Antibody substitutions against a DUF5615 protein from Leptonema illini

The site on this DUF5615 domain-containing protein from Leptonema illini posed a problem of mixed chemistry. A helical stretch displayed isoleucine, valine and tyrosine next to acidic residues and a lysine, while nearby strands carried arginines and the tail was acidic. A binder had to cover a nonpolar patch while accommodating charges of both signs around it.

Target sequence: MKLLLDSCIGRSAVHYLRSKGLEVVWAVEWGRDPGDKEMLRYAFENDAVLVTLDKDFGELAIVYGVLHAGIIRLTGIKSSEQGPFCKRILEKHPVDLKNRAIITASPDRIRIRLPED

Starting antibody Fv: VH: DVQLQESGPSLVKPSQTLSLTCSVTGDSISDWYWSWIRKFPGNRLEYMGYVYEGGSTRYNPSLKSRISITRDTSKNQYYLDLNSVTTEDTATYYCANYGDKYWGQGTLVTVSA VL: DIVLTQSPATLSVTPGNSVSLSCRASQSVIRILHWYQQKSHESPRLLIKAASQRPAGIPSRFSGSGSGTDFTLSINSVETEDFGMYFCQQRHDVPITFGGGTKLEIK

Computed backbone of the complex, before any changes:
Amino acid sequence: MKLLLDSCIGRSAVHYLRSKGLEVVWAVEWGRDPGDKEMLRYAFENDAVLVTLDKDFGELAIVYGVLHAGIIRLTGIKSSEQGPFCKRILEKHPVDLKNRAIITASPDRIRIRLPED
Amino acid sequence: DVQLQESGPSLVKPSQTLSLTCSVTGDSISDWYWSWIRKFPGNRLEYMGYVYEGGSTRYNPSLKSRISITRDTSKNQYYLDLNSVTTEDTATYYCANYGDKYWGQGTLVTVSA
Amino acid sequence: DIVLTQSPATLSVTPGNSVSLSCRASQSVIRILHWYQQKSHESPRLLIKAASQRPAGIPSRFSGSGSGTDFTLSINSVETEDFGMYFCQQRHDVPITFGGGTKLEIK
């Protein structure tokens, strides 16, 4: 499974996820911020799950129908915990992510939105 | 299931603020996107904007400086405030959700001196 | 703003006949175009989602087609309950916009 981590996701999460054998593209390593729509376009074209803290990606997907390959939004999670938390989501919800779900997760709860309902 | 109901005055004077409430039952307004849409005389529909997580908003640019959409999650209500109204703001106002799948019944607001 | 032009403005039909309603966008909306029905004294009802997807509870006589700029709502064998206003809506770009509507009325 290929991941795209946006620039707000910390280096420790990138290192953790890569150490677990996941293919991780980190937007910081591009040297520029391409913007939210370009991030989603890259994710869709490369079949990569987008990992972010930003609620605006869900809005673009849900309200404006911008194509993507699944989104994980972490909220209320310390930077040192983001990698491990993300990995647990990937293990528990792989079918939902293959179906291009939008998953919003905090320590207390996980909310899953599918593209059709 | 999910139900939305608009409430507020049916008559507002020009230059005043039009204020409406949408009361929601069957789901929490802290999730999803909660919108206001209006229908003018002559059947023209205009998407006004919505409120979502954390109280964030998106507005139709044509209304940008006049519109405010807010919410009170403890009451499960969200609100429309439209400032400096004119007779051209006379319309039926709807609240709606879930990509505009569920709509309230609509409330006619007339702007008249 | 993306302008949606609906035609015809009014369409008169005898129940049992089939009709097609047109919606044309001023620029591509890909497939992010929805159809709503509004009967007299009622709220709009979502009829077709994303050009061709029929939500649960919508009769199979309603179907949608198209992509890009040209979209069609088809009603096979119109029933008396189908008369009213039909609107298309795009959500591809800000602001979200509606077409001017087609009135479906009894001939």
């Amino acid at each position: 499974m290929k991941l795209l981590l946006d620039s707000c996701i910390g280096r420790s999460a990138v290192h953790y996820l890569r150490s677990k054998g996941l293919e991780v593209v980190w937007a910081v390593e591009w040297g520029r911020d391409p913007g939210d729509k370009e991030m989603l376009r890259y994710a869709f074209e490369n079949d990569a799950v987008l990992v972010t803290l930003d609620k605006d990606f869900g809005e673009l997907a849900i309200v404006y129908g911008v194509l993507h390959a699944g989104i994980i939004r972490l909220t209320g999670i310390k930077s040192s915990e983001q990698g491990p938390f993300c990995k647990r989501i990937l293990e528990k919800h792989p079918v939902d992510l293959k179906n291009r779900a939008i998953i919003t997760a905090s320590p207390d709860r996980i909310r899953i939105r599918l593209p059709e309902d | 299931d999910v139900q939305l109901q608009e409430s507020g005055p049916s008559l507002v004077k020009p230059s005043q603020t039009l204020s409406l409430t949408c009361s929601v039952t069957g789901d929490s307004i802290s999730d999803w996107y909660w919108s206001w849409i209006r229908k003018f005389p002559g059947n023209r529909l205009e998407y006004m904007g919505y409120v979502y997580e954390g109280g964030s908003t998106r507005y139709n640019p044509s209304l940008k400086s006049r519109i405010s959409i807010t919410r009170d999650t403890s009451k499960n209500q969200y609100y429309l405030d439209l400032n400096s109204v004119t007779t051209e703001d006379t319309a039926t106002y709807y609240c709606a959700n879930y990509g505009d799948k569920y709509w309230g019944q609509g409330t006619l607001v007339t702007v008249s001196a | 703003d993306i302008v949606l032009t609906q035609s015809p403005a009014t369409l008169s039909v005898t129940p049992g006949n089939s009709v097609s309603l047109s919606c044309r966008a001023s620029q591509s909306v890909i497939r992010i175009l929805h159809w709503y029905q509004q009967k007299s004294h009622e709220s709009p009802r979502l009829l077709i989602k994303a050009a061709s997807q029929r939500p649960a509870g919508i009769p199979s006589r309603f179907s949608g087609s198209g992509s890009g700029t040209d979209f069609t709502l088809s009603i096979n064998s119109v029933e008396t309950e189908d008369f009213g206003m039909y609107f298309c809506q795009q959500r591809h770009d800000v602001p979200i916009t509606f077409g001017g509507g087609t009135k479906l009325e009894i001939k």

All structures and binding effects described here came from computation, with nothing measured. Binder residues carry the prefix HC (heavy chain) or LC (light chain), and unprefixed residues belong to the target. Numbering is sequential along each chain and follows no antibody scheme. Each trial was built on and compared with the reference, the best design up to that point.

Trial 1, HC Y50D in CDR-H2, gave a much poorer predicted binder. The tyrosine had hydrogen-bonded to target E59 and Y64 and rested against E59 and V63. The variant could not be placed reliably on the target. Aspartate probably lacked the reach and surface of the ring, and its charge may have repelled E59.

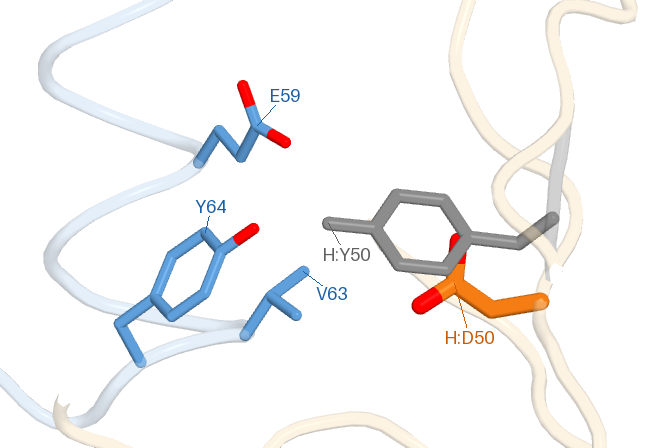
HC Y50D beside target E59, V63 and Y64, with the old side chain in gray, the new one in orange and target residues in blue. In every panel, a dashed line is a polar contact in that particular model; the text goes by what most predictions agree on, which may be fewer bonds.

In trial 2, HC Y98R in CDR-H3 improved predicted binding. The tyrosine had made no consistent target contact, whereas arginine lay against E116 in the tail and formed a salt bridge with it. Elsewhere, HC E53 gained a salt bridge to R113, HC Y33 lost its contacts with E59, and the hydrogen bond from HC Y52 moved to the E59 backbone. A flexible polar side chain may have suited this charged edge better than a ring, though the share owed to any one contact was unclear. This variant became the reference.

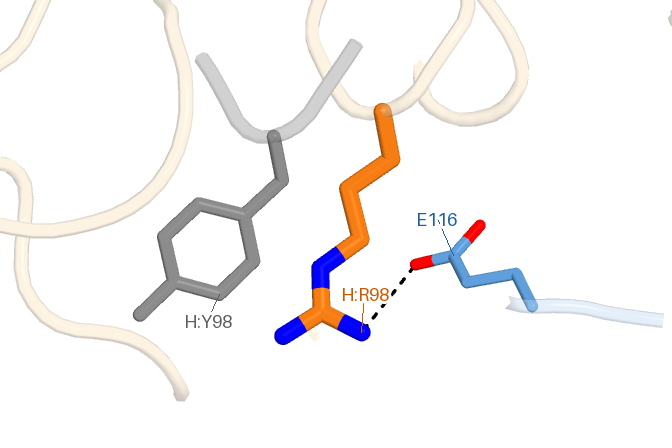
HC Y98R with target E116.

Trial 3 combined HC D31R/W32G in CDR-H1, and the modelled interaction got weaker. The aspartate had paired with R111 and the tryptophan had leaned on I62 and R113, while their replacements only grazed R113. Either a positive charge facing the target's arginines or the loss of a large side chain could have been responsible.

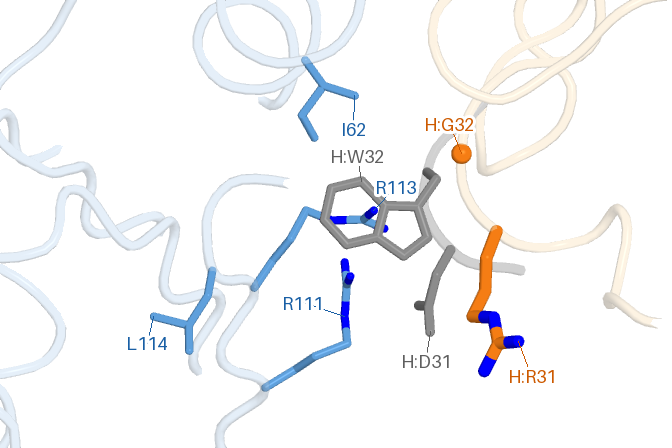
HC D31R/W32G near target I62, R111, R113 and L114.

Trial 4, HC Y52L in CDR-H2, was predicted to destabilize the complex severely. Leucine still touched E59 but lost the tyrosine's contact with V63 and its hydrogen bond to the E59 backbone. New salt bridges from HC D31 to R113 and from HC R58 to D56 did not compensate. A flat ring seemed to fit this helical surface better than a branched side chain.

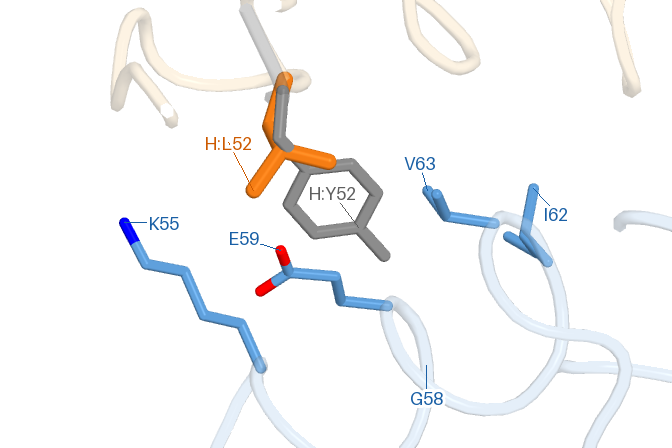
HC Y52L with target K55, G58, E59, I62 and V63.

With LC H92E in CDR-L3, trial 5 left predicted binding essentially unchanged. Both residues hydrogen-bonded to K37 through their own backbone, which may explain why the side chain mattered little. HC R58 gained a salt bridge to E59, but the substitution was not carried forward.

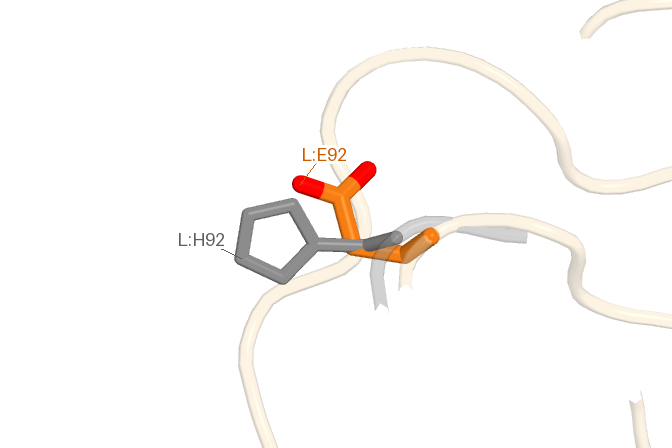
LC H92E, with no target residue near enough to be drawn.

In trial 6, HC R58I in CDR-H2 sharply reduced predicted binding. In the reference, the arginine only brushed E59 and Y64, and the variant had no dependable bound structure, so these contacts did not explain the size of the loss. The arginine had paired with D56 and E59 in the starting design, however, which suggested that its charge complemented this acidic patch.

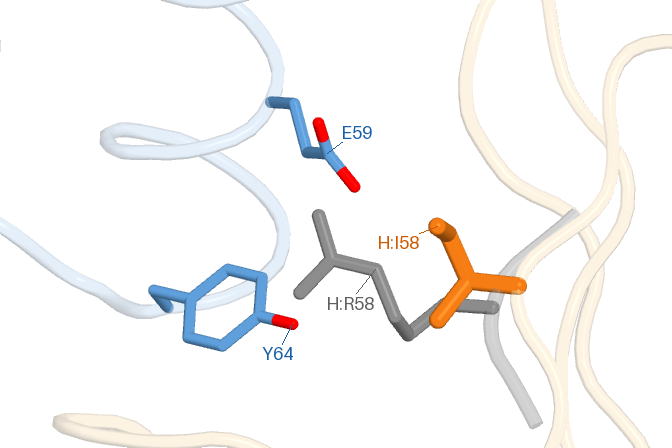
HC R58I near target E59 and Y64.

Trial 7, HC Y50D/S56T in CDR-H2, was predicted to be very harmful. In the reference, the tyrosine sat against E59, V63 and Y64, hydrogen-bonding to E59 and Y64, and the serine hydrogen-bonded to K55. The variant's placement was uncertain. Since HC Y50D alone had done similar damage to the starting design, little could be concluded about the threonine.

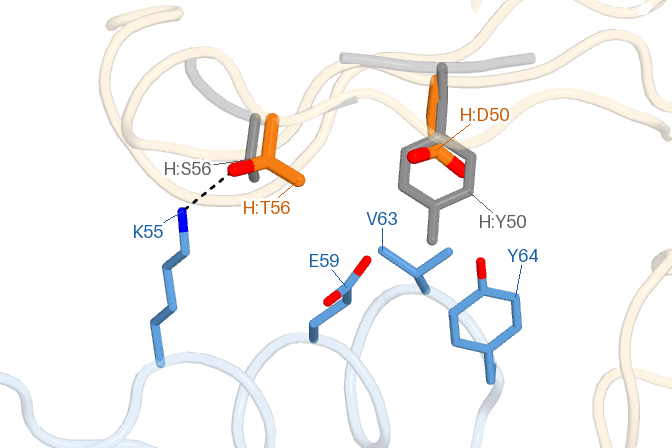
HC Y50D/S56T with target K55, E59, V63 and Y64.

Trial 8 spanned CDR-H1 and CDR-L3 with HC W32E/LC R91I and produced a poorer predicted binder. Glutamate traded the tryptophan's packing against I62 and R113 for a salt bridge to R113. LC R91 had hydrogen-bonded to the V63 backbone and lain against Y64, but isoleucine scarcely reached either. Other contacts shifted too, with HC Y50 losing its packing against Y64 and HC E53 its salt bridge to R113. An isoleucine side chain cannot donate a hydrogen bond, a plausible cost, but the trial did not isolate it.

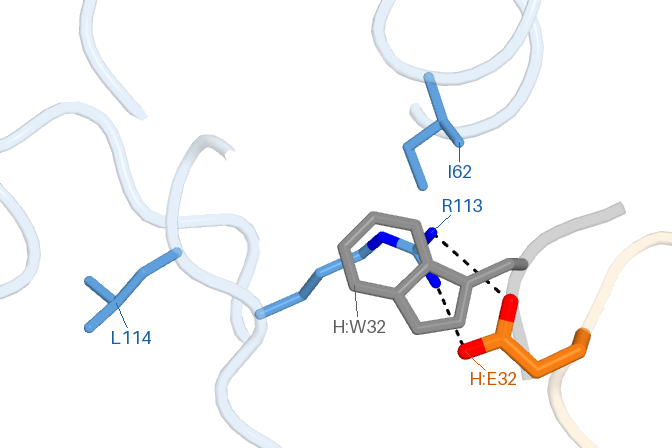
HC W32E near target I62, R113 and L114.

In trial 9, HC Y52F/S56A in CDR-H2 reduced predicted binding. Each substitution removed a hydroxyl. Phenylalanine stayed against E59 and V63 without the hydrogen bond to the E59 backbone, and alanine gave up the serine's hydrogen bond to K55. HC R58 engaged E59 more closely, which was not enough to offset the changes. Either missing hydroxyl might have contributed.

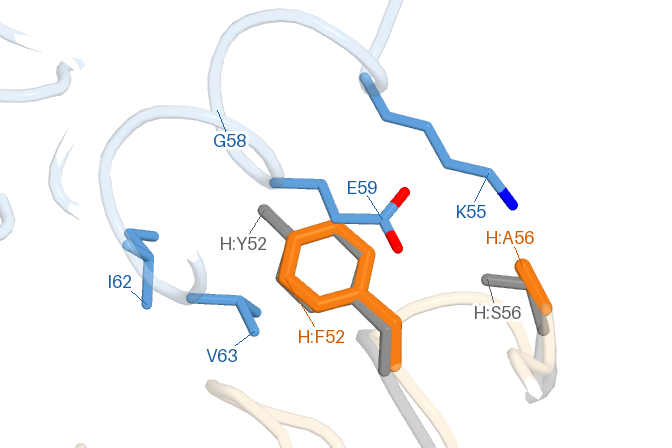
HC Y52F/S56A with target K55, G58, E59, I62 and V63.

Trial 10, LC H92Q, was predicted to be harmless but brought no gain. The backbone hydrogen bond to K37 faded to a marginal contact, while LC R31 settled against G65 and V66 and HC R58 paired with E59. The position again appeared tolerant, and the reference kept its histidine.

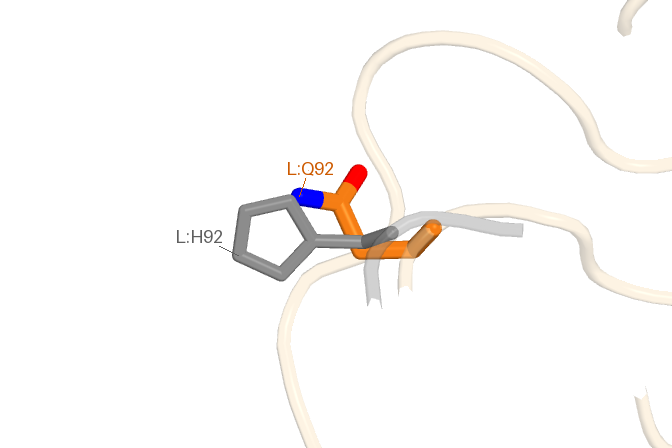
LC H92Q, with no target residue within drawing range.

With HC Y33R in CDR-H1, the modelled interaction in trial 11 got far weaker. The tyrosine had covered I62 and V63, and no trustworthy binding arrangement emerged for the variant. A charged side chain was probably a poor match for this nonpolar part of the helix.

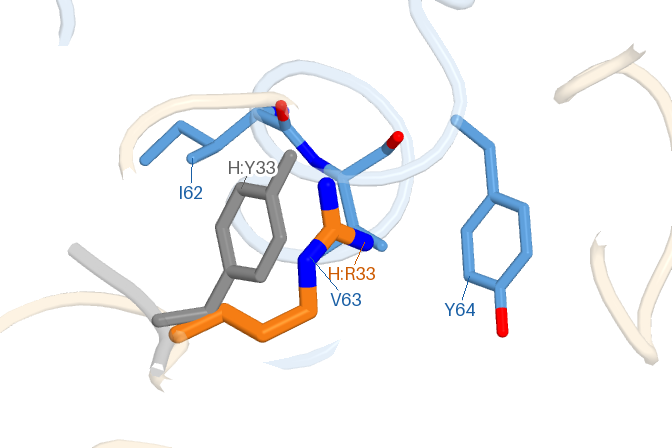
HC Y33R, laid onto the reference pose, near target I62, V63 and Y64.

Trial 12, HC Y50W/K101H in CDR-H2 and CDR-H3, greatly reduced predicted binding. The variant could not be positioned with confidence. The lysine had only skimmed E116, whereas the tyrosine had been closely engaged with E59, V63 and Y64. Tryptophan, being bulkier and lacking the hydroxyl, was the likelier cause, although neither substitution was tested alone.

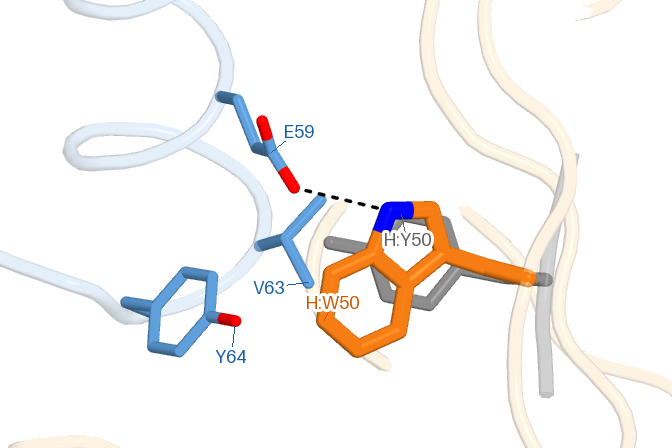
HC Y50W beside target E59, V63 and Y64.

Trial 13, HC W32E/Y52F, gave a better predicted binder. Glutamate formed a salt bridge with R113 in place of the tryptophan's contacts with I62 and R113. Phenylalanine lay against K55 and E59, giving up the V63 contact and the hydrogen bond to the E59 backbone. Around them, HC Y33 regained contact with E59, HC R58 paired with D56, and HC E53 rested against K55 while losing its salt bridge to R113. Both substitutions were carried into the new reference. Each had appeared earlier in a losing pair, which cast suspicion on their former partners, LC R91I and HC S56A. An acid facing the arginines and a ring retained on the helix made chemical sense, but neither could be credited alone.

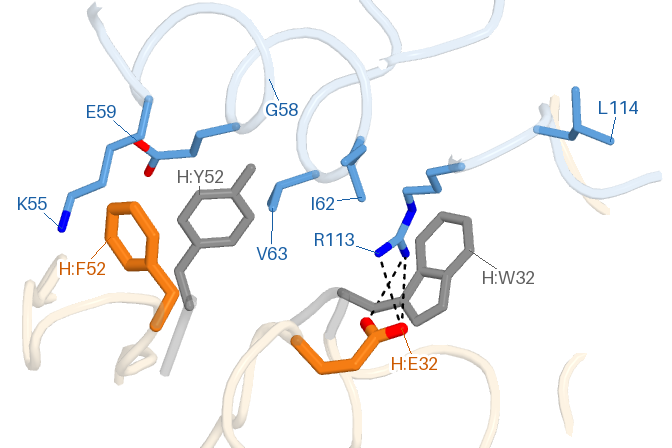
HC W32E/Y52F with target residues including K55, E59, I62, V63 and R113.

In trial 14, HC G54P/R98F in CDR-H2 and CDR-H3 was predicted to destabilize the complex strongly. The glycine had made only glancing contact with K55. The arginine had touched I62 and paired with E116, despite lying near the like charge of R113. The variant yielded no reliable complex. Proline may have distorted its loop, phenylalanine may have been ill suited to the charged edge, or both.

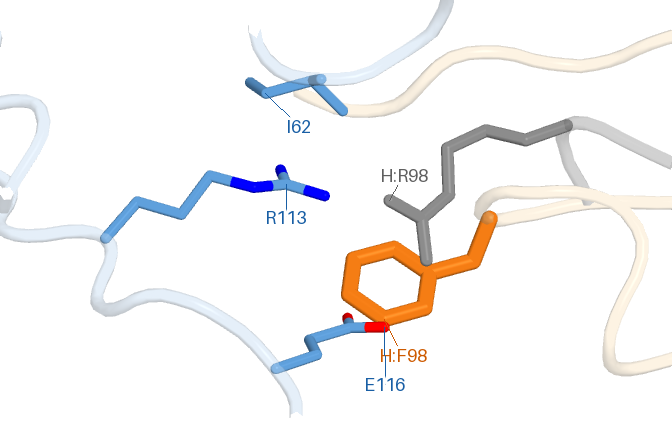
HC R98F, laid onto the reference pose, near target I62, R113 and E116.

Trial 15, LC I96V in CDR-L3, produced a far poorer predicted binder. Both side chains rested against Y64, so the contacts did not account for the result. Valine is one carbon smaller and may have filled the space less snugly.

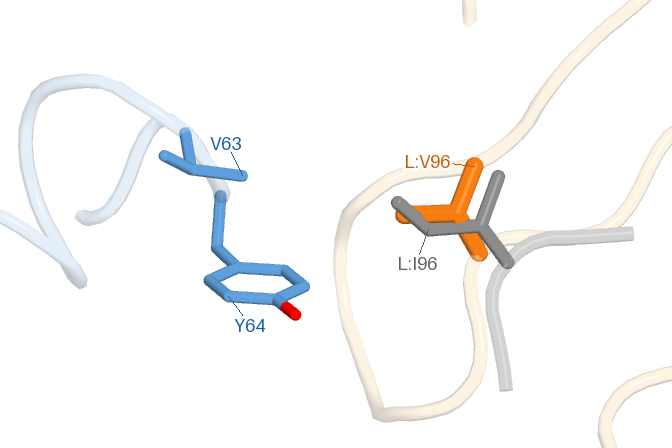
LC I96V beside target V63 and Y64.

After HC R98Q in trial 16, predicted binding was about the same. Glutamine only brushed I62 and V63, losing the salt bridge to E116 but also removing a positive charge near R113. Those effects may have cancelled, and the salt bridge appeared dispensable. The reference kept its arginine.

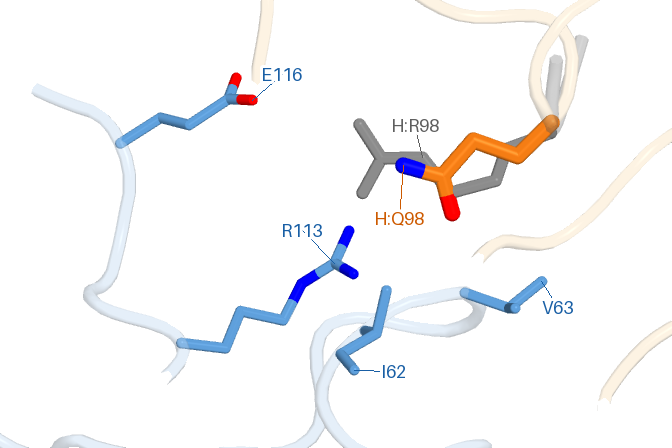
HC R98Q with target I62, V63, R113 and E116.

The best design overall was that of trial 13, carrying HC W32E/Y52F/Y98R. It was a far better predicted binder than the start, and its interface was modelled with moderate confidence.

Final Fv: VH: DVQLQESGPSLVKPSQTLSLTCSVTGDSISDEYWSWIRKFPGNRLEYMGYVFEGGSTRYNPSLKSRISITRDTSKNQYYLDLNSVTTEDTATYYCANRGDKYWGQGTLVTVSA VL: DIVLTQSPATLSVTPGNSVSLSCRASQSVIRILHWYQQKSHESPRLLIKAASQRPAGIPSRFSGSGSGTDFTLSINSVETEDFGMYFCQQRHDVPITFGGGTKLEIK

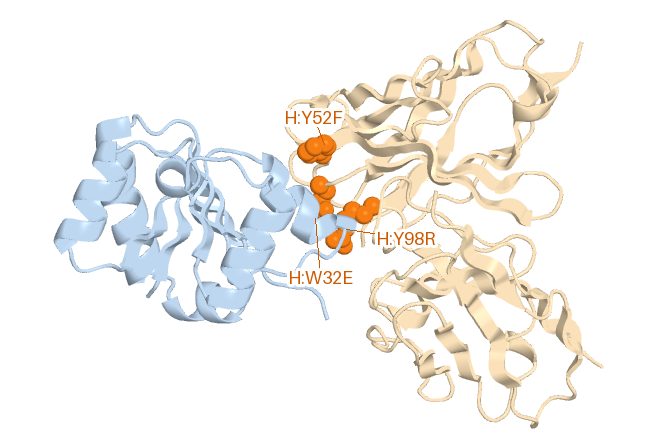
The whole final complex, with the target in pale blue, the binder in pale orange and the side chains of HC W32E/Y52F/Y98R as orange spheres.

Taken together, the predictions favored aromatic cover over the target's helical stretch from E59 to Y64. HC Y33 lay over I62 and V63, HC Y50 hydrogen-bonded to E59 and Y64, and HC position 52 called for a ring, though its hydroxyl could be spared alongside HC W32E. LC V94 and LC I96 supplied aliphatic contact with Y64, and isoleucine was strongly preferred to valine at the latter.

Around that core, the predictions favored complementary polar groups. Acidic HC D31, HC E32 and HC E53 faced the target's R109 and R111, R113, and R73 respectively, while basic HC R58 faced D56 and E59. HC position 98 accepted a flexible polar residue, either arginine or glutamine, and LC position 92 tolerated both replacements tried. The hydrogen bonds from HC S56 to K55 and from LC R91 to the V63 backbone looked worth keeping, on evidence from paired substitutions only. The predictions argued most clearly against replacing the core rings with charged or aliphatic side chains, making HC position 58 nonpolar, or shortening LC I96.